Side-chain swaps in a minibinder against MraZ

The target is the transcriptional regulator MraZ from Variovorax.

Target sequence: MPTRHRDVLSATAGGQLTITKHPHGCLMVFPRPEWEKFRERIAALPMSAQWWKRVFLGNAMDVDMDGTGRVLISPELRAAAGITRDALLLGMGNHFELWDKATYDAKEAEATQGEMPDVFQDFSF

Starting binder sequence: GPEPVFVNKPPVHLVFDGKTYIVKRYGMKVVKPDPDTDYDYADVYLEAIDEDGNDVIKKIQLLFER

Folding the sequences together gives this model.
């Protein structure tokens, strides 16, 4: 392996990612250090959340950005998110969500039909 | 041209060629087939701050294996 690939594999959070499935049908894409924090929080959940622990932890795949800035999304991860032709990447503060565009648009329209959740009553936008 | 969706609160430090970048914003173009490979791809554009504090734009590619 060329030395440059070794440098990329030893890179900080920017070059090392972990991708897992989200229950709402997208992929979560974490810088590796943020994934480690999330993993610890998920693992600490009680047995009543065991299935969600399996979804997040059991589907996680470590994916490293190569030396030319490319990130491989496996067929399994693509299928898990239903990504066809149009995709959408959303920043969620400490990770990204990767969506099939049509799926996202449908869920966004459905989710915003009702009143804003009560947690936003005092939230400043 | 690219039609990215930008976010003002990026979570990541990225490393390219041994240099660290702090991502401020990013956007993504649609998924396209690459007729010469077994991949579909999408370009992601990142607006970042380099180690010297300069604003830069970086491109990455998501590769979707068929």
């Amino acid at each position: 392996m060329p030395t440059r690939h070794r440098d990329v594999l030893s890179a900080t959070a920017g070059g090392q990612l972990t991708i897992t499935k989200h229950p709402h049908g997208c992929l979560m894409v974490f810088p590796r250090p943020e994934w480690e924090k999330f993993r610890e929080r998920i693992a600490a959940l009680p047995m009543s959340a065991q299935w969600w622990k399996r979804v997040f932890l059991g589907n996680a795949m470590d994916v490293d950005m190569d030396g030319t800035g490319r990130v491989l999304i496996s067929p399994e991860l693509r299928a898990a998110a239903g990504i066809t032709r149009d995709a959408l990447l959303l920043g969620m503060g400490n990770h990204f969500e990767l969506w099939d565009k049509a799926t996202y648009d449908a869920k966004e329209a459905e989710a915003t039909q009702g009143e804003m959740p009560d947690v936003f009553q005092d939230f400043s936008f | 041209g690219p039609e990215p969706v930008f976010v003002n609160k990026p979570p990541v430090h990225l490393v390219f060629d041994g240099k660290t970048y702090i991502v401020k914003r990013y956007g993504m173009k649609v998924v396209k087939p690459d007729p010469d490979t077994d991949y579909d791809y999408a370009d992601v554009y990142l607006e970042a701050i380099d180690e010297d504090g300069n604003d830069v734009i970086k491109k990455i590619q998501l590769l979707f294996e068929r």

Every structure and outcome here is a computed prediction, and none has been confirmed by experiment.

1. The first candidate carries H13→N and K29→F. The binder's H13 only grazes target G14, and K29, in strand 3, has no steady partner. In silico, the pair outperforms the start and becomes the running best. The pose shifts, N13 brushes target P31, and F29 packs against A87, L88, L89 and L98, with a backbone hydrogen bond to A87. An aromatic ring covering this hydrophobic patch plausibly helps, though neither swap is tested alone.

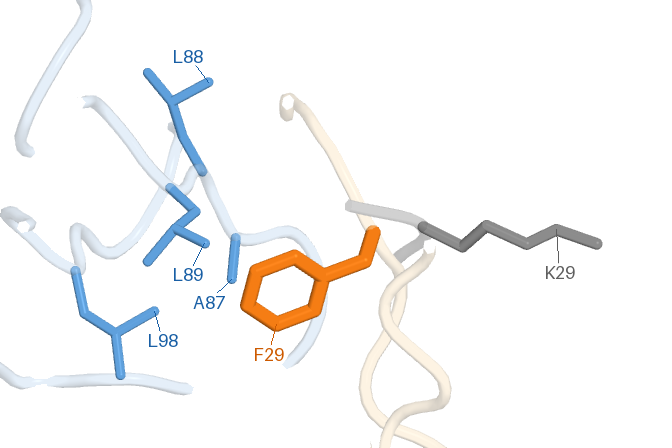
Binder K29→F beside target A87, L88, L89 and L98, with the old side chain gray, the new one orange and the target blue. Only one of the repeated predictions is pictured each time, with dashes for its possible hydrogen bonds; the text counts only contacts that most of the models share.

2. Next, V12→H and I60→E change binder strand residues resting on target F96 and M65, respectively. This candidate underperforms the running best by a wide margin. It yields no reliable pose, so we can only infer that polar or charged groups suit these nonpolar partners poorly.

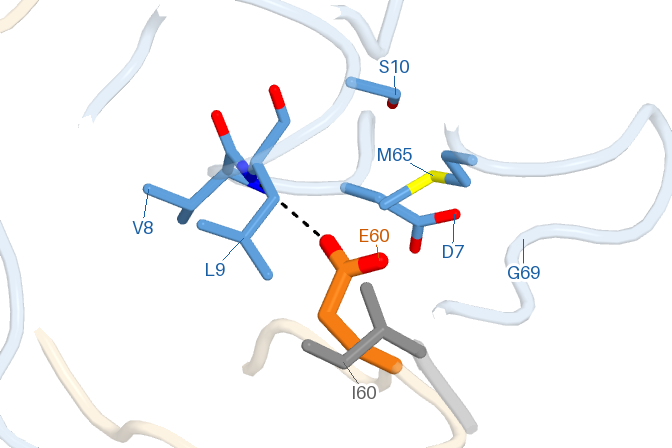
Binder I60→E near target M65 and G69.

3. In binder strand 5, L63→F and E65→T replace a leucine lying against target R70 and L72 and a glutamate touching P75. Predicted performance stays level, and the running best stands. Both new residues keep those contacts, and position 63 retains its hydrogen bonds to target V71 and I73. These run between backbones, which may explain the tolerance.

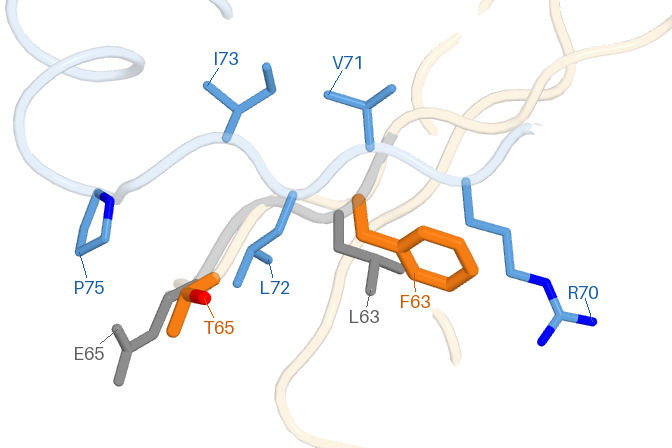
Binder L63→F and E65→T along target R70 to I73 and P75.

4. F29→W and E65→V alter the binder's ring on the target's A87, L88, L89 and L98 patch and its contact with P75. The result underperforms in silico. V65 adds packing with target L72 and a backbone bond to I73, but W29, while still bonded to A87, packs only against L89. Tryptophan may be too bulky to settle where phenylalanine does.

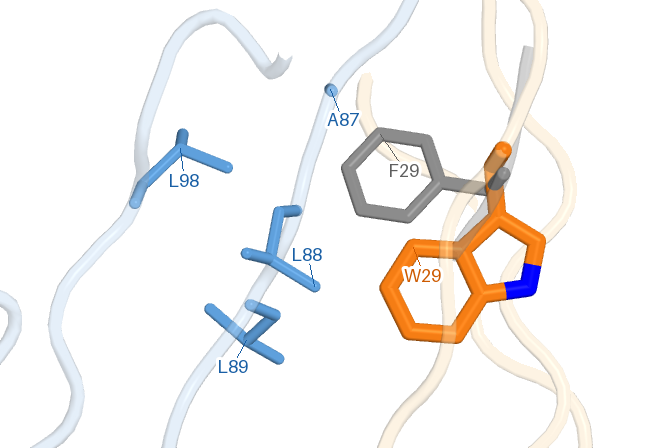
Binder F29→W with target A87, L88, L89 and L98.

5. Now F6→L, at a binder loop position without a lasting contact, comes with E65→L, beside target P75. The prediction hardly moves, and neither swap is kept. L6 stays unengaged, L65 keeps P75 and bonds to the backbone of I73, and binder L62 also reaches target I73. Extra contacts evidently need not improve a design.

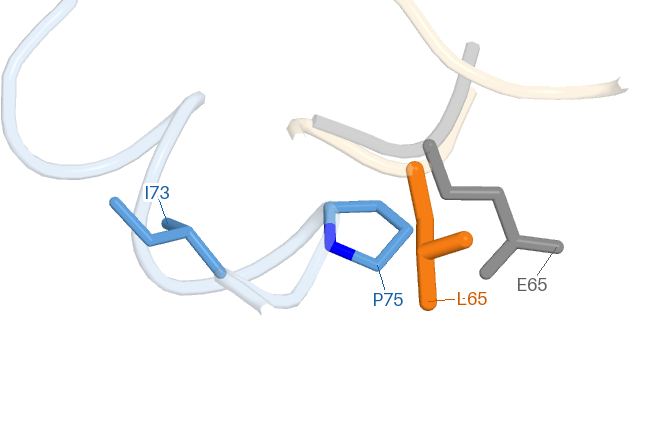
Binder E65→L beside target I73 and P75.

6. M28→G removes a binder side chain touching target K101, while L63→E puts a charge beside R70 and L72. The candidate roughly ties with the running best, which stays. G28 skims target A87 and L88, and E63 keeps the leucine's contacts and adds R4. Position 63 again looks permissive, probably because its backbone bonds survive.

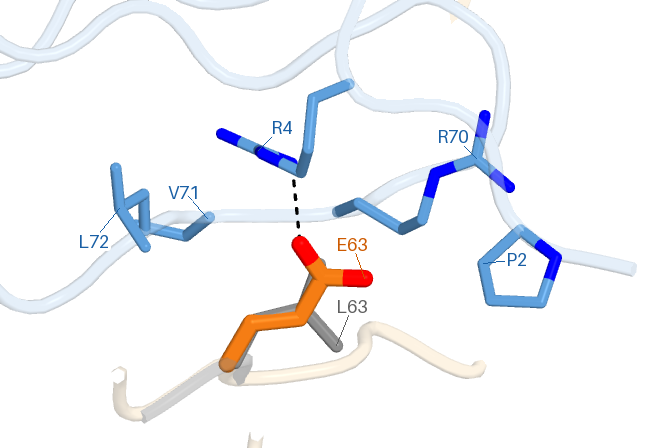
Binder L63→E among target R4, R70, V71 and L72.

7. K9→S changes a binder loop residue with no regular partner, and F16→I a strand 1 ring lying on target M65 and G69. Together they outperform the running best in silico and are carried forward. S9 still has no regular partner, and I16 keeps only M65. A smaller hydrophobic group may fit better there, but the contacts do not explain the gain.

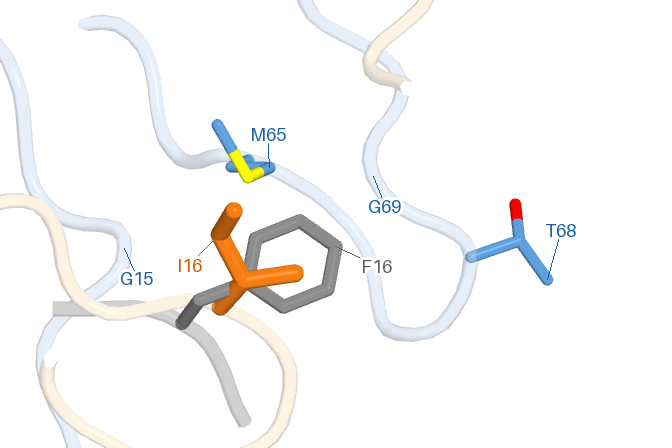
Binder F16→I near target G15, M65, T68 and G69.

8. The swaps here are D17→L, in a binder loop grazing target G67, and F64→Y, in strand 5 against I73, R78 and I83. The computed result is that they underperform. L17 now packs against target G67 and T68, and Y64 keeps the same neighbours. The added hydroxyl may be awkward between isoleucines, or the loop may prefer aspartate; the contacts cannot decide.

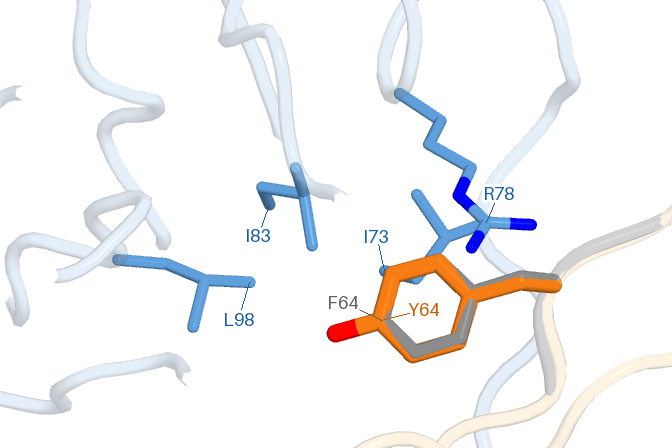
Binder F64→Y with target I73, R78, I83 and L98.

9. L62→K and L63→V replace adjacent binder leucines, the first facing target V71 and L98, the second R70 and L72. In silico, this candidate underperforms badly. V63 preserves its contacts, whereas K62 loses target V71, and binder L14 leaves target M65. Since position 63 accepts other side chains, a charge in the hydrophobic site at 62 is the likelier cause.

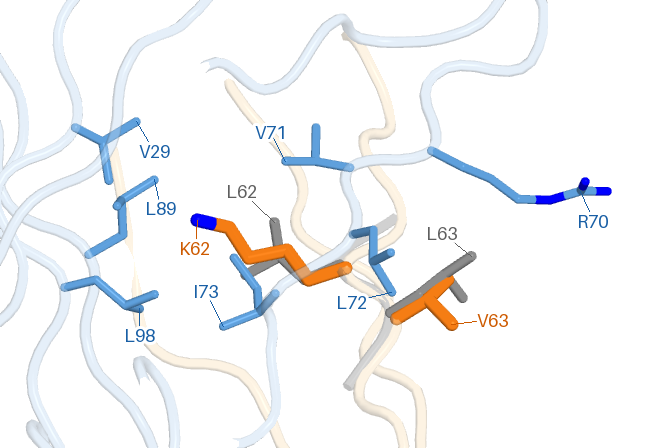
Binder L62→K and L63→V beside target R70 to I73 and L98.

10. Y26→I and P33→T both fall in binder loops. Y26 covers target L89, L90, G91 and F96 and hydrogen-bonds to the G91 backbone, while P33 has no stable contact. Modelled performance is essentially unchanged, so neither is retained. I26 loses G91, and binder G27 loses its bond to target L89, but binder S9 and P10 now meet G91, perhaps compensating.

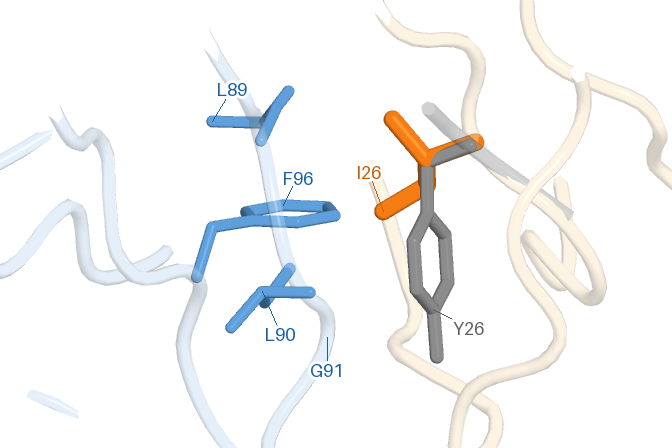
Binder Y26→I with target L89, L90, G91 and F96.

11. Consider V31→H with V44→L. Binder V31 lies against target R85 and shares a backbone bond with it, while V44, in strand 4, scarcely reaches L89. The pair heavily underperforms in silico. Without a trustworthy pose the cause is uncertain: histidine might disrupt the R85 contact, or the larger leucine might disturb the binder's own packing.

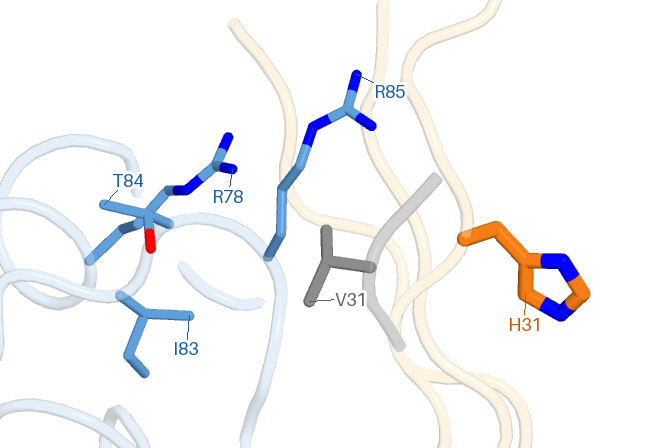
Binder V31→H, laid onto the earlier design's pose, near target R78, I83, T84 and R85.

12. L14→I reshapes a binder strand 1 residue on target M65, and F29→H changes the ring on A87, L88, L89 and L98. This combination underperforms in the prediction. I14 keeps M65, but H29 retains only its backbone bond to A87. As with tryptophan, lost packing is the probable cost, here from a smaller, more polar ring.

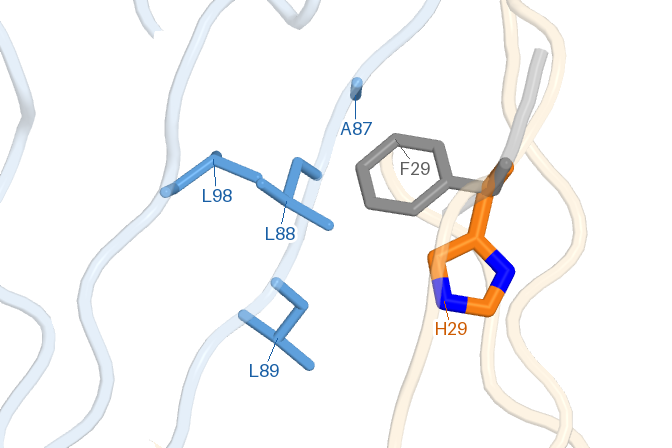
Binder F29→H beside target A87, L88, L89 and L98.

13. With V12→I and D17→Y, the old binder residues are a valine against target G93, H95 and F96 and an aspartate just reaching G67. The running best outperforms this candidate in silico. Yet I12 adds target P31, G91 and N94, and Y17 hydrogen-bonds to the backbone of G67, T68 and G69. Binder L14 loses target M65, so the extra bulk may displace strand 1.

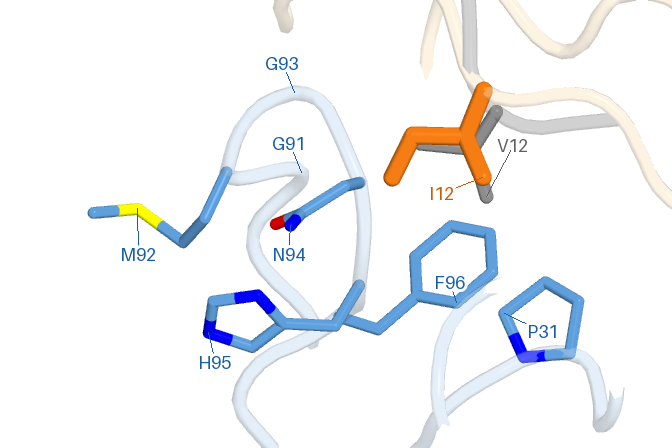
Binder V12→I among target P31 and G91 to F96.

14. V30→P changes a binder strand 3 residue lightly touching target R85 and D86, and I60→S shortens one resting on M65. The candidate underperforms in silico. P30 packs against target R85 and S60 bonds to the G69 backbone, but the pose shifts, and binder positions 14, 16 and 60 all lose M65. Breaking that hydrophobic cluster probably matters, though proline may also strain its strand.

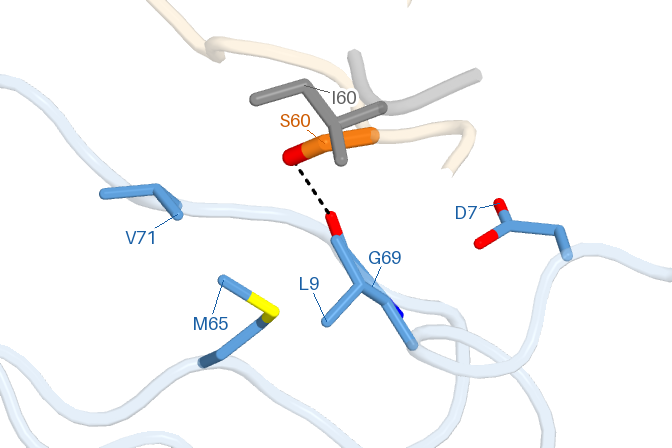
Binder I60→S near target M65, G69 and V71.

15. L14→A trims a binder side chain on target M65, and Y39→F removes a hydroxyl from a strand 4 ring on L72. Against the running best, the pair is predicted to underperform. F39 keeps L72, while A14 touches F96 instead of M65, and binder V15 loses target G14. Alanine seems too short to cover the methionine.

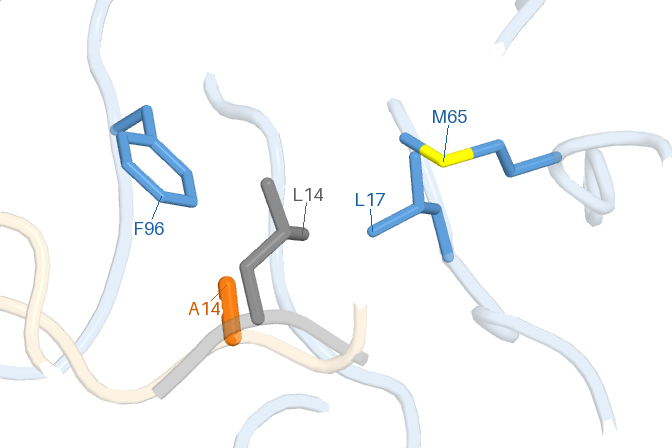
Binder L14→A with target L17, M65 and F96.

16. P10→Q replaces a binder loop proline touching target G93, and Y26→A removes the ring spanning L89, L90, G91 and F96. In silico, this candidate outperforms the running best and takes its place. A26 touches only L89, but Q10 packs against M92, and both Q10 and binder S9 hydrogen-bond to the backbone of G91. Binder V7 also gains target L88 and L90. Replacing proline frees a backbone NH, and alanine may make room for the loop, so the swaps could be cooperating.

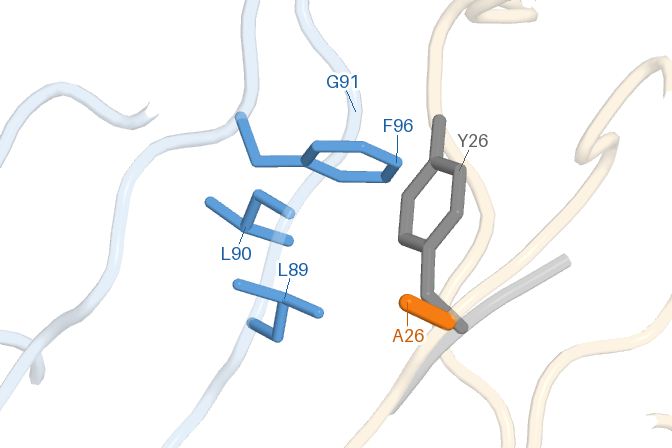
Binder Y26→A beside target L89, L90, G91 and F96.

Candidate 16 is the best overall and far outperforms the start in silico, with a confidently predicted interface. It carries K9→S, P10→Q, H13→N, F16→I, Y26→A and K29→F.

Final binder sequence: GPEPVFVNSQPVNLVIDGKTYIVKRAGMFVVKPDPDTDYDYADVYLEAIDEDGNDVIKKIQLLFER

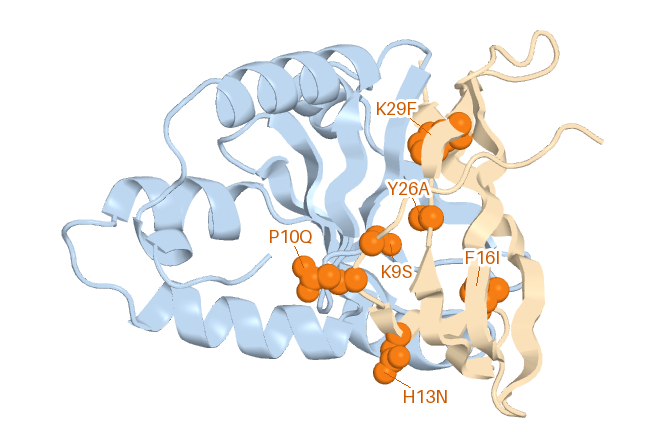
The whole final complex, with the target pale blue, the binder pale orange and side chains that differ from the start as orange spheres.

So what does this target want? The predictions favor backbone pairing supported by well-sized hydrophobic side chains. Binder Q61 and L63 pair with target G69, V71 and I73, while binder G27, F29 and V31 pair with target L89, A87 and R85. At binder position 29, phenylalanine covers the target's leucine patch best among the residues tried. The favored design also keeps binder L14, I16 and I60 around target M65, L62 on target V71 and L98, and F64 between target I73 and I83. Compact valines remain at binder positions 12 and 31, and a small residue at 26 does well alongside glutamine at 10.

Binder positions 63 and 65 accept varied side chains. The predictions argue against polar or charged residues at 60 and 62, tryptophan or histidine at 29, alanine at 14, and added bulk at 12, 17 or 31. Because the swaps come in pairs, each of these preferences remains an inference.